# Sequence determinants of a minibinder against a GIY-YIG domain-containing protein

The surface covered by the binder was a patch of the target formed by one long helix and a neighbouring strand, rich in acidic side chains but crossed by a greasy strip that included a tryptophan. The target was a GIY-YIG domain-containing protein from Acetobacterium, and the binder was a minibinder of 70 residues. Every structure and every outcome described here was computed by a structure prediction model; none has been tested at the bench.

Target sequence: MKKSEAKKEIIAAYKEKKSVGGVYIIRNITSGKIFIDTTPNMQGMINRFEFSQKTKTPFTIKFQNEWQNEKDDAFEIEILEELEMGVDQTKKSFKEDLETLKNLWEEKFSGNKFY

Starting design: DRLFDSFLAALFARIFRIVARRFGRFRKARAKGNEEGARIALFRLEELFRLIREFLARLFRRQEERRRRA

Modelled complex:
């Protein structure tokens, strides 16, 4: 019954297309300062960061001073971990899991300067 | 510390869900016969356990310092 299983997987993937979030890091390669945050939509976050770079606008207000005074390619982004939203999980519960995941990853970078 | 214990229970519930999802990726890779994908998923699960361990160690140290000051 692989055809039936494949069809169910395609339908489930379509329904869950926007349910992958996670934790990411942005590094200022000049200063070494970092910014770690979560997103419920990893692709949306990537698109927003790329738009910020293209338009030379700060990705977040926390970067505003350095964005004004530094070259527009001083910031690099990396995905630390993706997290899929559970099928029956509420958006509130998903946000709580993302925040916990962020706290775990921040321990790896405790020696860094944070924004 | 009843407040700290309640915080821990909620924290462990969240950590369990995160670990379970990562372990699910491992099981899915194994079910598909993707041995390389399963190996990578297991390696990343081990990394996650190390992060959890370090986080909890710091959390308990901070709580112990709080108790000594009180």
């Amino acid at each position: 019954m692989k055809k039936s299983e494949a069809k169910k997987e395609i339908i489930a993937a379509y329904k869950e297309k926007k349910s992958v979030g996670g934790v990411y890091i942005i590094r200022n390669i000049t200063s070494g300062k970092i910014f770690i945050d979560t997103t419920p939509n990893m692709q949306g976050m990537i698109n927003r960061f790329e738009f910020s770079q293209k338009t030379k606008t700060p990705f977040t207000i926390k970067f505003q001073n350095e964005w004004q005074n530094e070259k527009d390619d001083a910031f690099e982004i990396e995905i630390l971990e993706e997290l899929e939203m559970g099928v029956d999980q509420t958006k509130k519960s998903f946000k709580e899991d993302l925040e916990t995941l962020k706290n775990l990853w921040e321990e790896k970078f405790s020696g860094n300067k944070f924004y | 510390d009843r407040l700290f214990d309640s915080f821990l229970a909620a924290l462990f519930a969240r950590i369990f869900r995160i670990v379970a999802r990562r372990f699910g990726r491992f099981r899915k890779a194994r079910a598909k016969g993707n041995e390389e994908g399963a190996r990578i998923a297991l390696f990343r699960l081990e990394e996650l356990f190390r992060l959890i361990r370090e986080f909890l160690a710091r959390l308990f140290r901070r709580q112990e310092e709080r108790r000594r000051r009180a």

Two binder helices made the modelled contacts. On helix 1, R14, R17, R21, R22 and R25 faced target acids, among them E81, E82, E96 and D97, while I18 packed against L83, T100 and L101. On helix 2, L51, I52 and F55 covered L104 and its neighbours N103, W105, E107 and K108, flanked by the charged residues E47 and R58. This starting design was the first working design. Each step below tested one replacement on the working design of the moment.

## 1. R58→M

In our computational screen, R58→M was predicted to weaken binding greatly, and the working design was kept. R58, on helix 2 of the binder, had formed a salt bridge with target E107 and a hydrogen bond with S110. The model gave no reliable placement for M58, so its new contacts could not be read. Methionine carries no charge, and the loss of the pairing with E107 probably contributed.

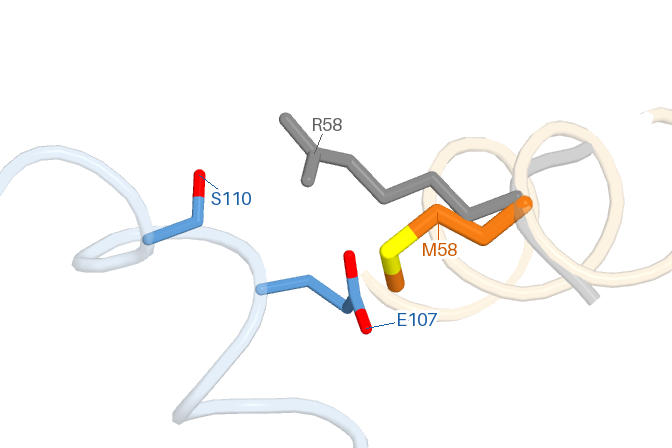
Close-up of R58→M, with the variant laid onto the earlier design's pose: old side chain in gray, new one in orange, and target residues E107 and S110 in blue. Here and below, any dashes link polar atoms that lie close in one sampled model; the description keeps to bonds found in a majority of the models.

## 2. R21→G

Swapping in R21→G gave a binder predicted to be far weaker, so the replacement was dropped. R21 sat on helix 1, where it packed on target L83, hydrogen-bonded to the backbone of E84 and to Q89, and paired with D97. G21 held no lasting contact with the target, and the binder settled in a different pose. Glycine has no side chain and tends to loosen helices, which may be why the original arrangement was lost.

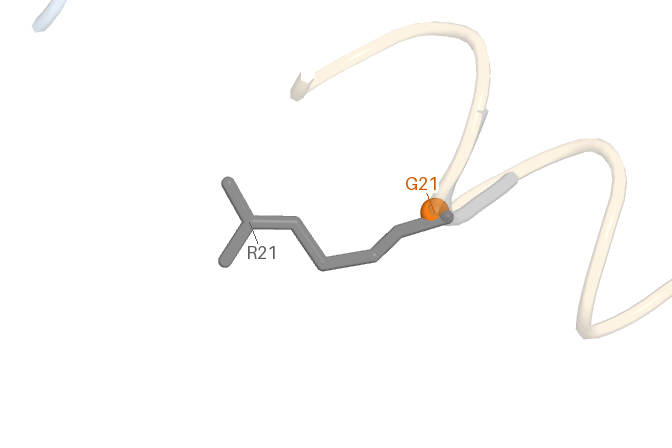
Close-up of R21→G, with the old binder laid onto the new pose; no target residue lies close enough to be drawn.

## 3. F55→G

In the F55→G mutant, predicted binding to the target was sharply diminished, and the working design stayed as it was. F55, on helix 2, had packed on target N103, L104 and E107; G55 only grazed L104. Elsewhere, I52 lost its packing on L104 and E47 its salt bridge with K108, while R22 exchanged its packing on E81 for a hydrogen bond to the backbone of E82. I18 and R21 picked up packing on D97 and G86. The likeliest reason for the fall is the loss of a large aromatic side chain from the greasy strip.

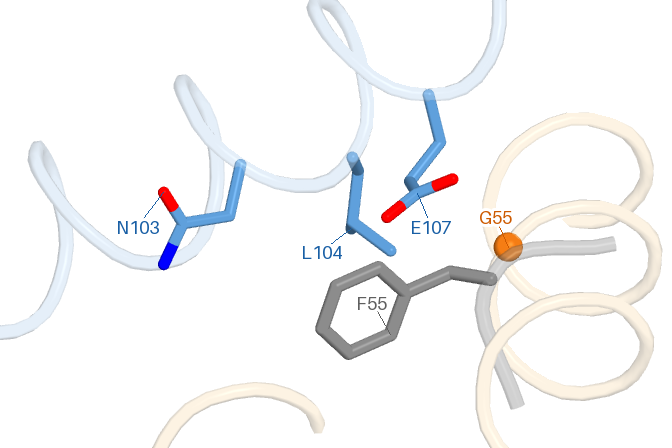
Close-up of F55→G with target residues N103, L104 and E107.

## 4. R25→K

With R25→K, the predicted association of the binder with the target seemed to hold at about the same level, and the replacement was not carried forward. R25, on helix 1, had formed a salt bridge with target E82. K25 kept the positive charge but made only faint contact with E82 and E84. The contacts alone would have suggested a loss, so they do not explain the level result.

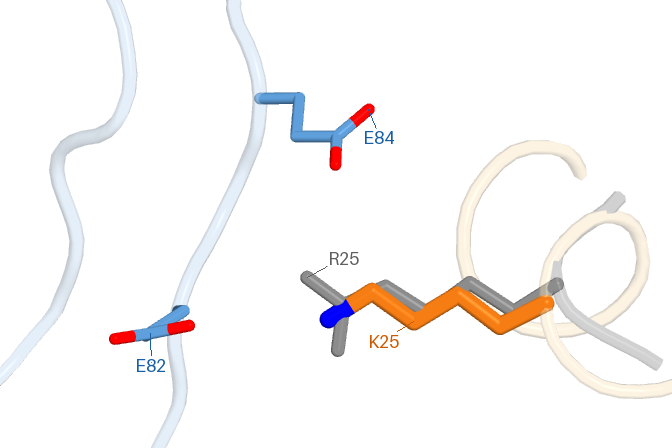
Close-up of R25→K with target residues E82 and E84.

## 5. I52→V

In our computational screen, I52→V was predicted to weaken binding by a wide margin, and it was set aside. I52, on helix 2, packed on target L104, and V52 did the same. The changes lay around it: I18 moved its packing from L83 to D97, and E47 lost its salt bridge with K108. Valine is slightly smaller than isoleucine and may have filled the space less well, though so large a drop is not fully accounted for by these contacts.

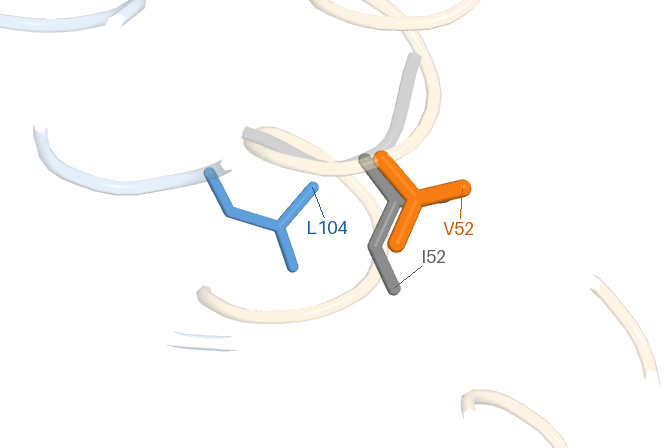
Close-up of I52→V with target residue L104.

## 6. L48→F

Swapping in L48→F left a binder that was, by prediction, much weaker, and the working design was retained. L48, on helix 2, lay at the edge of contact with target E81, L101 and L104. No dependable pose was obtained for F48. Phenylalanine is bulkier than leucine, and the extra size may not have been accommodated here.

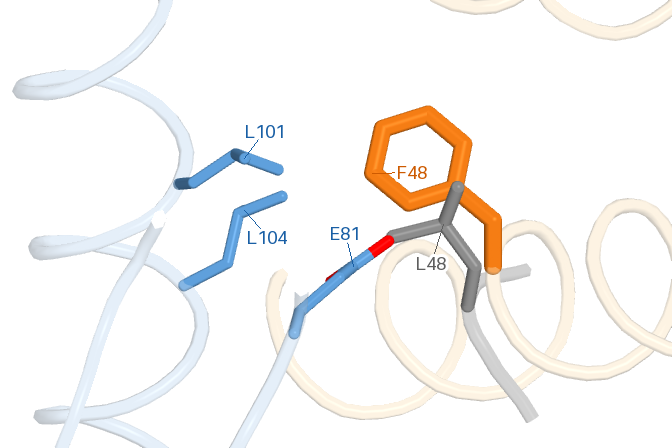
Close-up of L48→F with target residues E81, L101 and L104.

## 7. E54→P

In the E54→P mutant, target binding was predicted to be preserved, at about the level of the working design, which was not changed. E54, on helix 2, had come only marginally near target E107, another acid. P54 packed on E107. Proline usually disturbs a helix, so this level result should be read with caution; the contacts show no penalty, but they do not settle the matter.

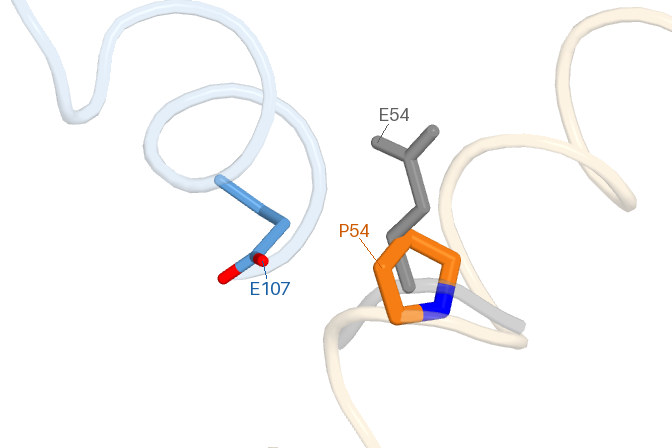
Close-up of E54→P with target residue E107.

## 8. L48→S

With L48→S, the predicted association with the target seemed to deteriorate badly, and the replacement was rejected. The starting point was the same leucine as in Step 6, lightly placed against target E81, L101 and L104. S48 again gave no pose that could be trusted. Serine is smaller and polar, and so probably a poor substitute for leucine beside L101 and L104.

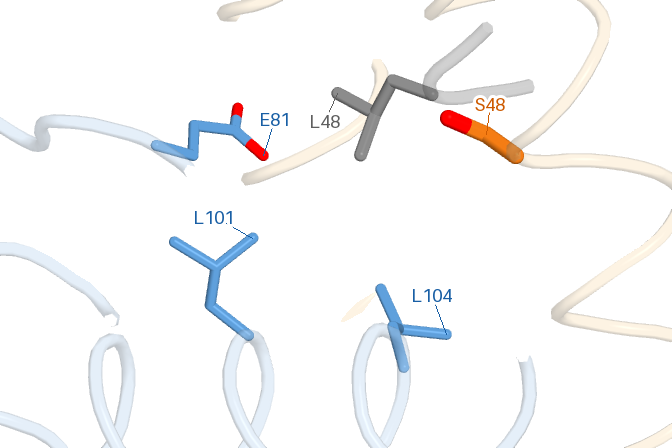
Close-up of L48→S with target residues E81, L101 and L104.

## 9. F55→L

In our computational screen, F55→L was predicted to weaken binding severely, and the working design remained in place. The phenylalanine packed on target N103, L104 and E107. The placement of L55 was too uncertain for its contacts to be described. Leucine is greasy but lacks the broad aromatic ring, which suggests that greasiness alone was not enough at this position.

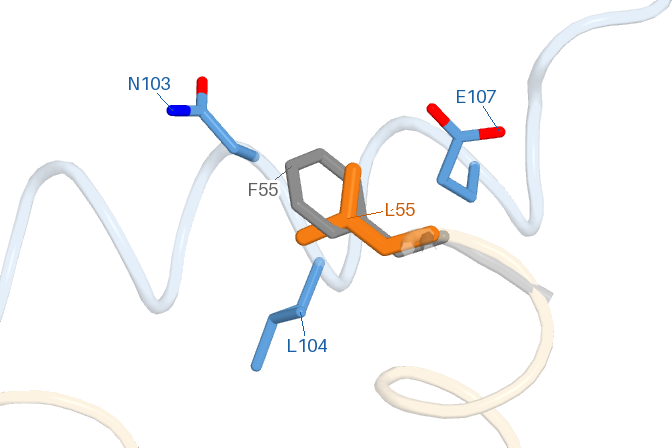
Close-up of F55→L, with the variant laid onto the earlier design's pose, and target residues N103, L104 and E107.

## 10. L51→A

Swapping in L51→A produced a binder predicted to be far weaker, and it was not adopted. L51, on helix 2, had packed on target W105 and K108. The pose of A51 could not be assigned with confidence. Alanine is much shorter than leucine and probably could not cover the same surface.

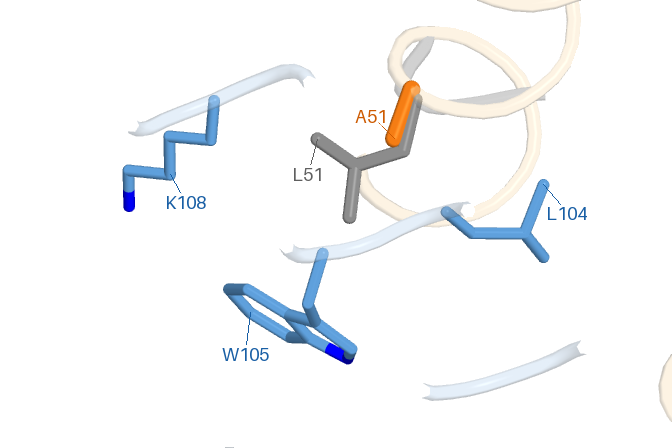
Close-up of L51→A, with the variant laid onto the earlier design's pose, and target residues L104, W105 and K108.

## 11. L48→Y

In the L48→Y mutant, predicted target binding was diminished, plainly but less drastically than with phenylalanine or serine, and the working design stood. Y48 made more contact than L48 had: it hydrogen-bonded to target E81 and packed on E81 and L101. R25 also gained a salt bridge with E81, and E47 gained packing on K108. Against this, I18 lost L83, and L51 gave up W105 for E107. The added bulk may have displaced these greasy neighbours, so local gains did not amount to a better interface.

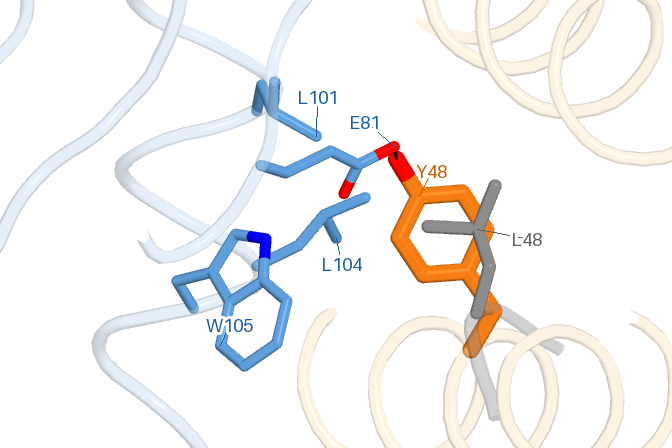
Close-up of L48→Y with target residues E81, L101, L104 and W105.

## 12. R21→S

With R21→S, the association of the binder with the target seemed, by prediction, to improve, and this variant became the new working design. S21 kept the hydrogen bond to the backbone of target E84 but gave up the arginine's contacts with L83, Q89 and D97. Around it, R14 and R17 gained packing on D97, and K28 gained a salt bridge with E84. R22, L51 and F55 each lost one packing contact, with E81, K108 and E107 respectively. Glycine had failed here, so removing the arginine was not sufficient in itself; a small side chain that could still hydrogen-bond appears to have suited the site.

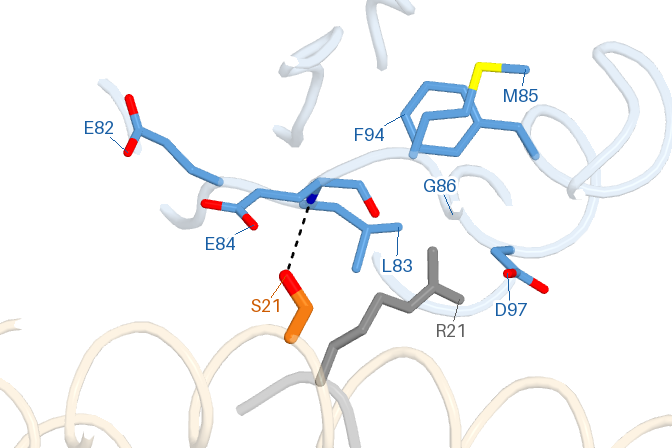
Close-up of R21→S with target residues E82, L83, E84, M85, G86, F94 and D97.

## 13. R14→D

In our computational screen, R14→D was predicted to weaken binding greatly, and the working design with S21 was kept. R14, on helix 1, packed on target E96, D97 and T100 and hydrogen-bonded to T100. D14 instead formed a salt bridge with K108 in a shifted pose, in which I18 lost L83, and S21 and K28 both lost E84. An acid placed near E96 and D97 would be expected to be repelled, which may have driven the shift.

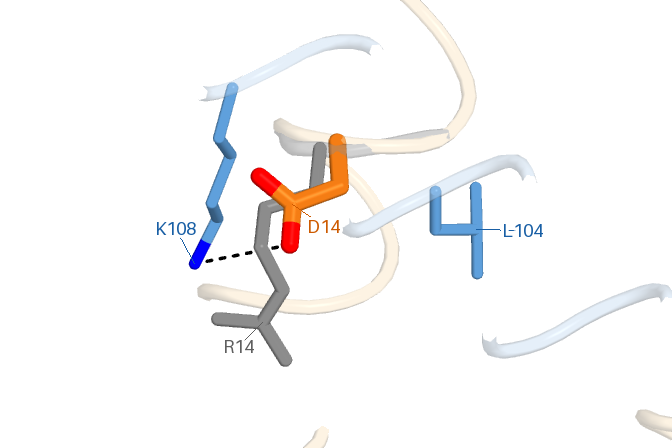
Close-up of R14→D, with the old binder laid onto the new pose, and target residues L104 and K108.

## 14. R44→Q

Swapping in R44→Q gave a binder predicted to be weaker, and the replacement was discarded. R44, on helix 2, hydrogen-bonded to the backbone of target L80 and formed a salt bridge with E81. Q44 held no stable contact. R22 regained packing on E81, but E47 lost its packing on W105. Glutamine is polar but uncharged, so the missing attraction to E81 is a plausible cause.

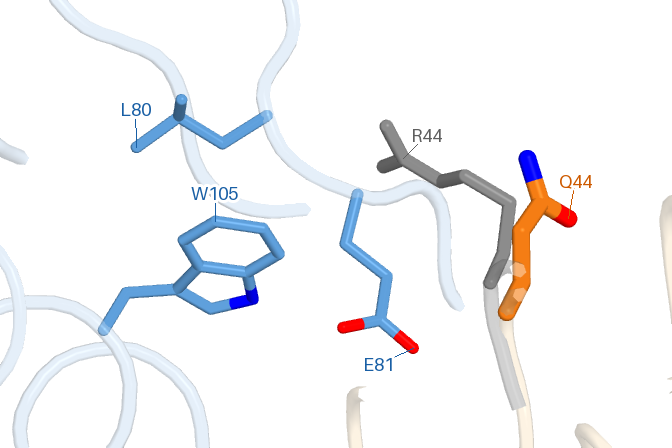
Close-up of R44→Q with target residues L80, E81 and W105.

## 15. R44→L

In the R44→L mutant, predicted binding to the target was diminished much further, and the working design was unchanged. L44, like Q44, made no lasting contact in place of those with L80 and E81. Here the pose also shifted: S21 lost its hydrogen bond to the backbone of E84, R25 its packing on E82, and E47 its packing on W105. Leucine offers neither charge nor polarity, which probably suited this acidic edge even less than glutamine did.

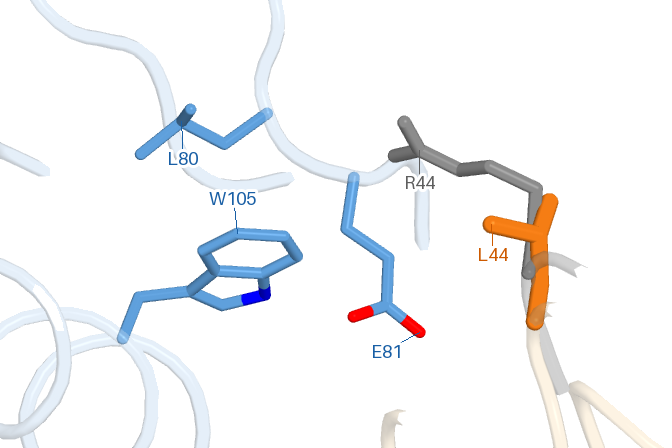
Close-up of R44→L with target residues L80, E81 and W105.

## 16. R17→F

With R17→F, the predicted association seemed to deteriorate severely, and the variant was abandoned. R17, on helix 1, both packed on and formed a salt bridge with target D97. F17 could not be placed reliably. Phenylalanine can pack but cannot pair with an acid, and the loss of that charge is the simplest explanation.

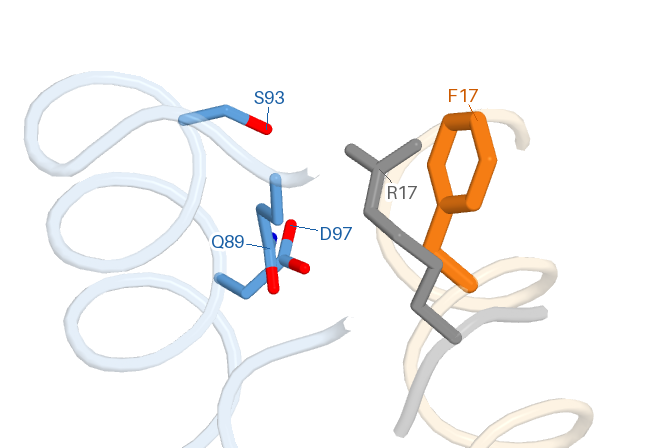
Close-up of R17→F with target residues Q89, S93 and D97.

## 17. F55→L

In our computational screen, F55→L, now tested in the presence of S21, was predicted to weaken binding greatly, and the working design was again retained. This time the contacts could be read. F55 had packed on target N103 and L104; L55 kept only L104. L51 moved from W105 to L104, E47 also lost W105, and S21 lost the backbone of E84, while R22 gained packing on E81. The smaller, non-aromatic side chain appears to have covered too little of the strip, in line with Step 9.

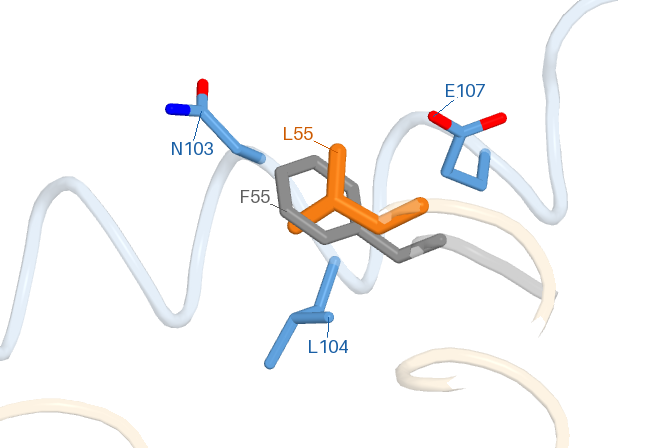
Close-up of F55→L with target residues N103, L104 and E107.

## 18. I15→M

Swapping in I15→M gave a binder that was, by prediction, weaker, and it was not carried forward. I15, on helix 1, lay only at the margin of contact with target T100. M15 was similarly marginal, reaching T100 and L104. The contacts do not explain the loss.

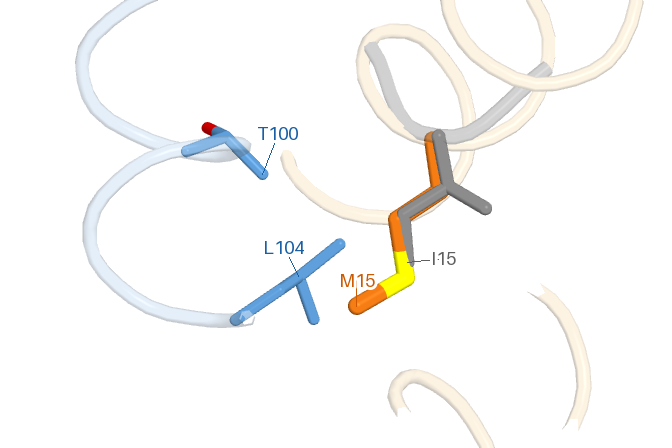
Close-up of I15→M with target residues T100 and L104.

## 19. K28→R

In the K28→R mutant, predicted target binding was enhanced, and this variant replaced the working design. K28, on helix 1, had formed a salt bridge with target E84. R28 kept that pairing and added one with E16, although it also came close to the like-charged K18. R25 gained packing on, and a salt bridge with, E84. Arginine's larger charged group may be better able to engage two acids at once.

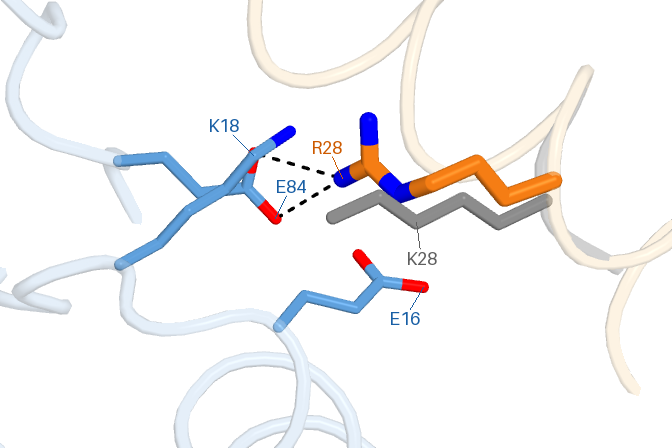
Close-up of K28→R, with the old binder laid onto the new pose, and target residues E16, K18 and E84.

## The final design

The best design overall was the one reached at Step 19, which carried R21→S and K28→R. It was predicted to be far better than the starting design, with a confidently modelled interface.

Final design: DRLFDSFLAALFARIFRIVASRFGRFRRARAKGNEEGARIALFRLEELFRLIREFLARLFRRQEERRRRA

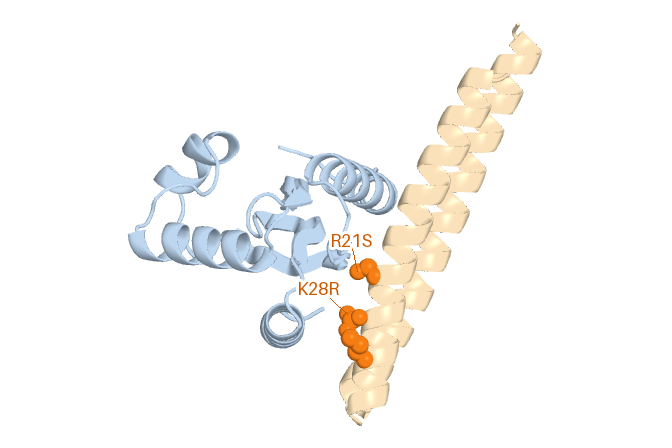
The whole final complex, with the target in pale blue, the binder in pale orange, and the side chains that differ from the start as orange spheres.

## What this target wants from a binder

The predictions favored a binder that set basic side chains against the target's acids and greasy ones against the strip around L104 and W105. On helix 1, arginine was preferred at position 14, near E96 and D97, and at position 17, beside D97. At position 28, arginine was favored over lysine, near E16 and E84. Position 25 tolerated lysine in the starting design, but in the final model R25 paired with E9, E82 and E84, a setting in which lysine was not tried. Position 21 favored serine over arginine, whereas glycine was heavily penalized.

On helix 2, F55 appeared to need its aromatic ring, since glycine and leucine both failed. L51 and I52 lost out when trimmed, and position 48 favored leucine over smaller, polar or aromatic choices. R44 and R58 were best left as arginine, facing E81 and E107. E54 seemed permissive, although a proline within a helix remains a risk.

What the predictions advise against is an acid near E96 and D97, a neutral side chain where an arginine pairs with an acid at positions 17, 44 or 58, and any thinning of the greasy strip. They also caution against judging by contacts alone: L48→Y gained contacts and fell, while R21→S gave several up and rose.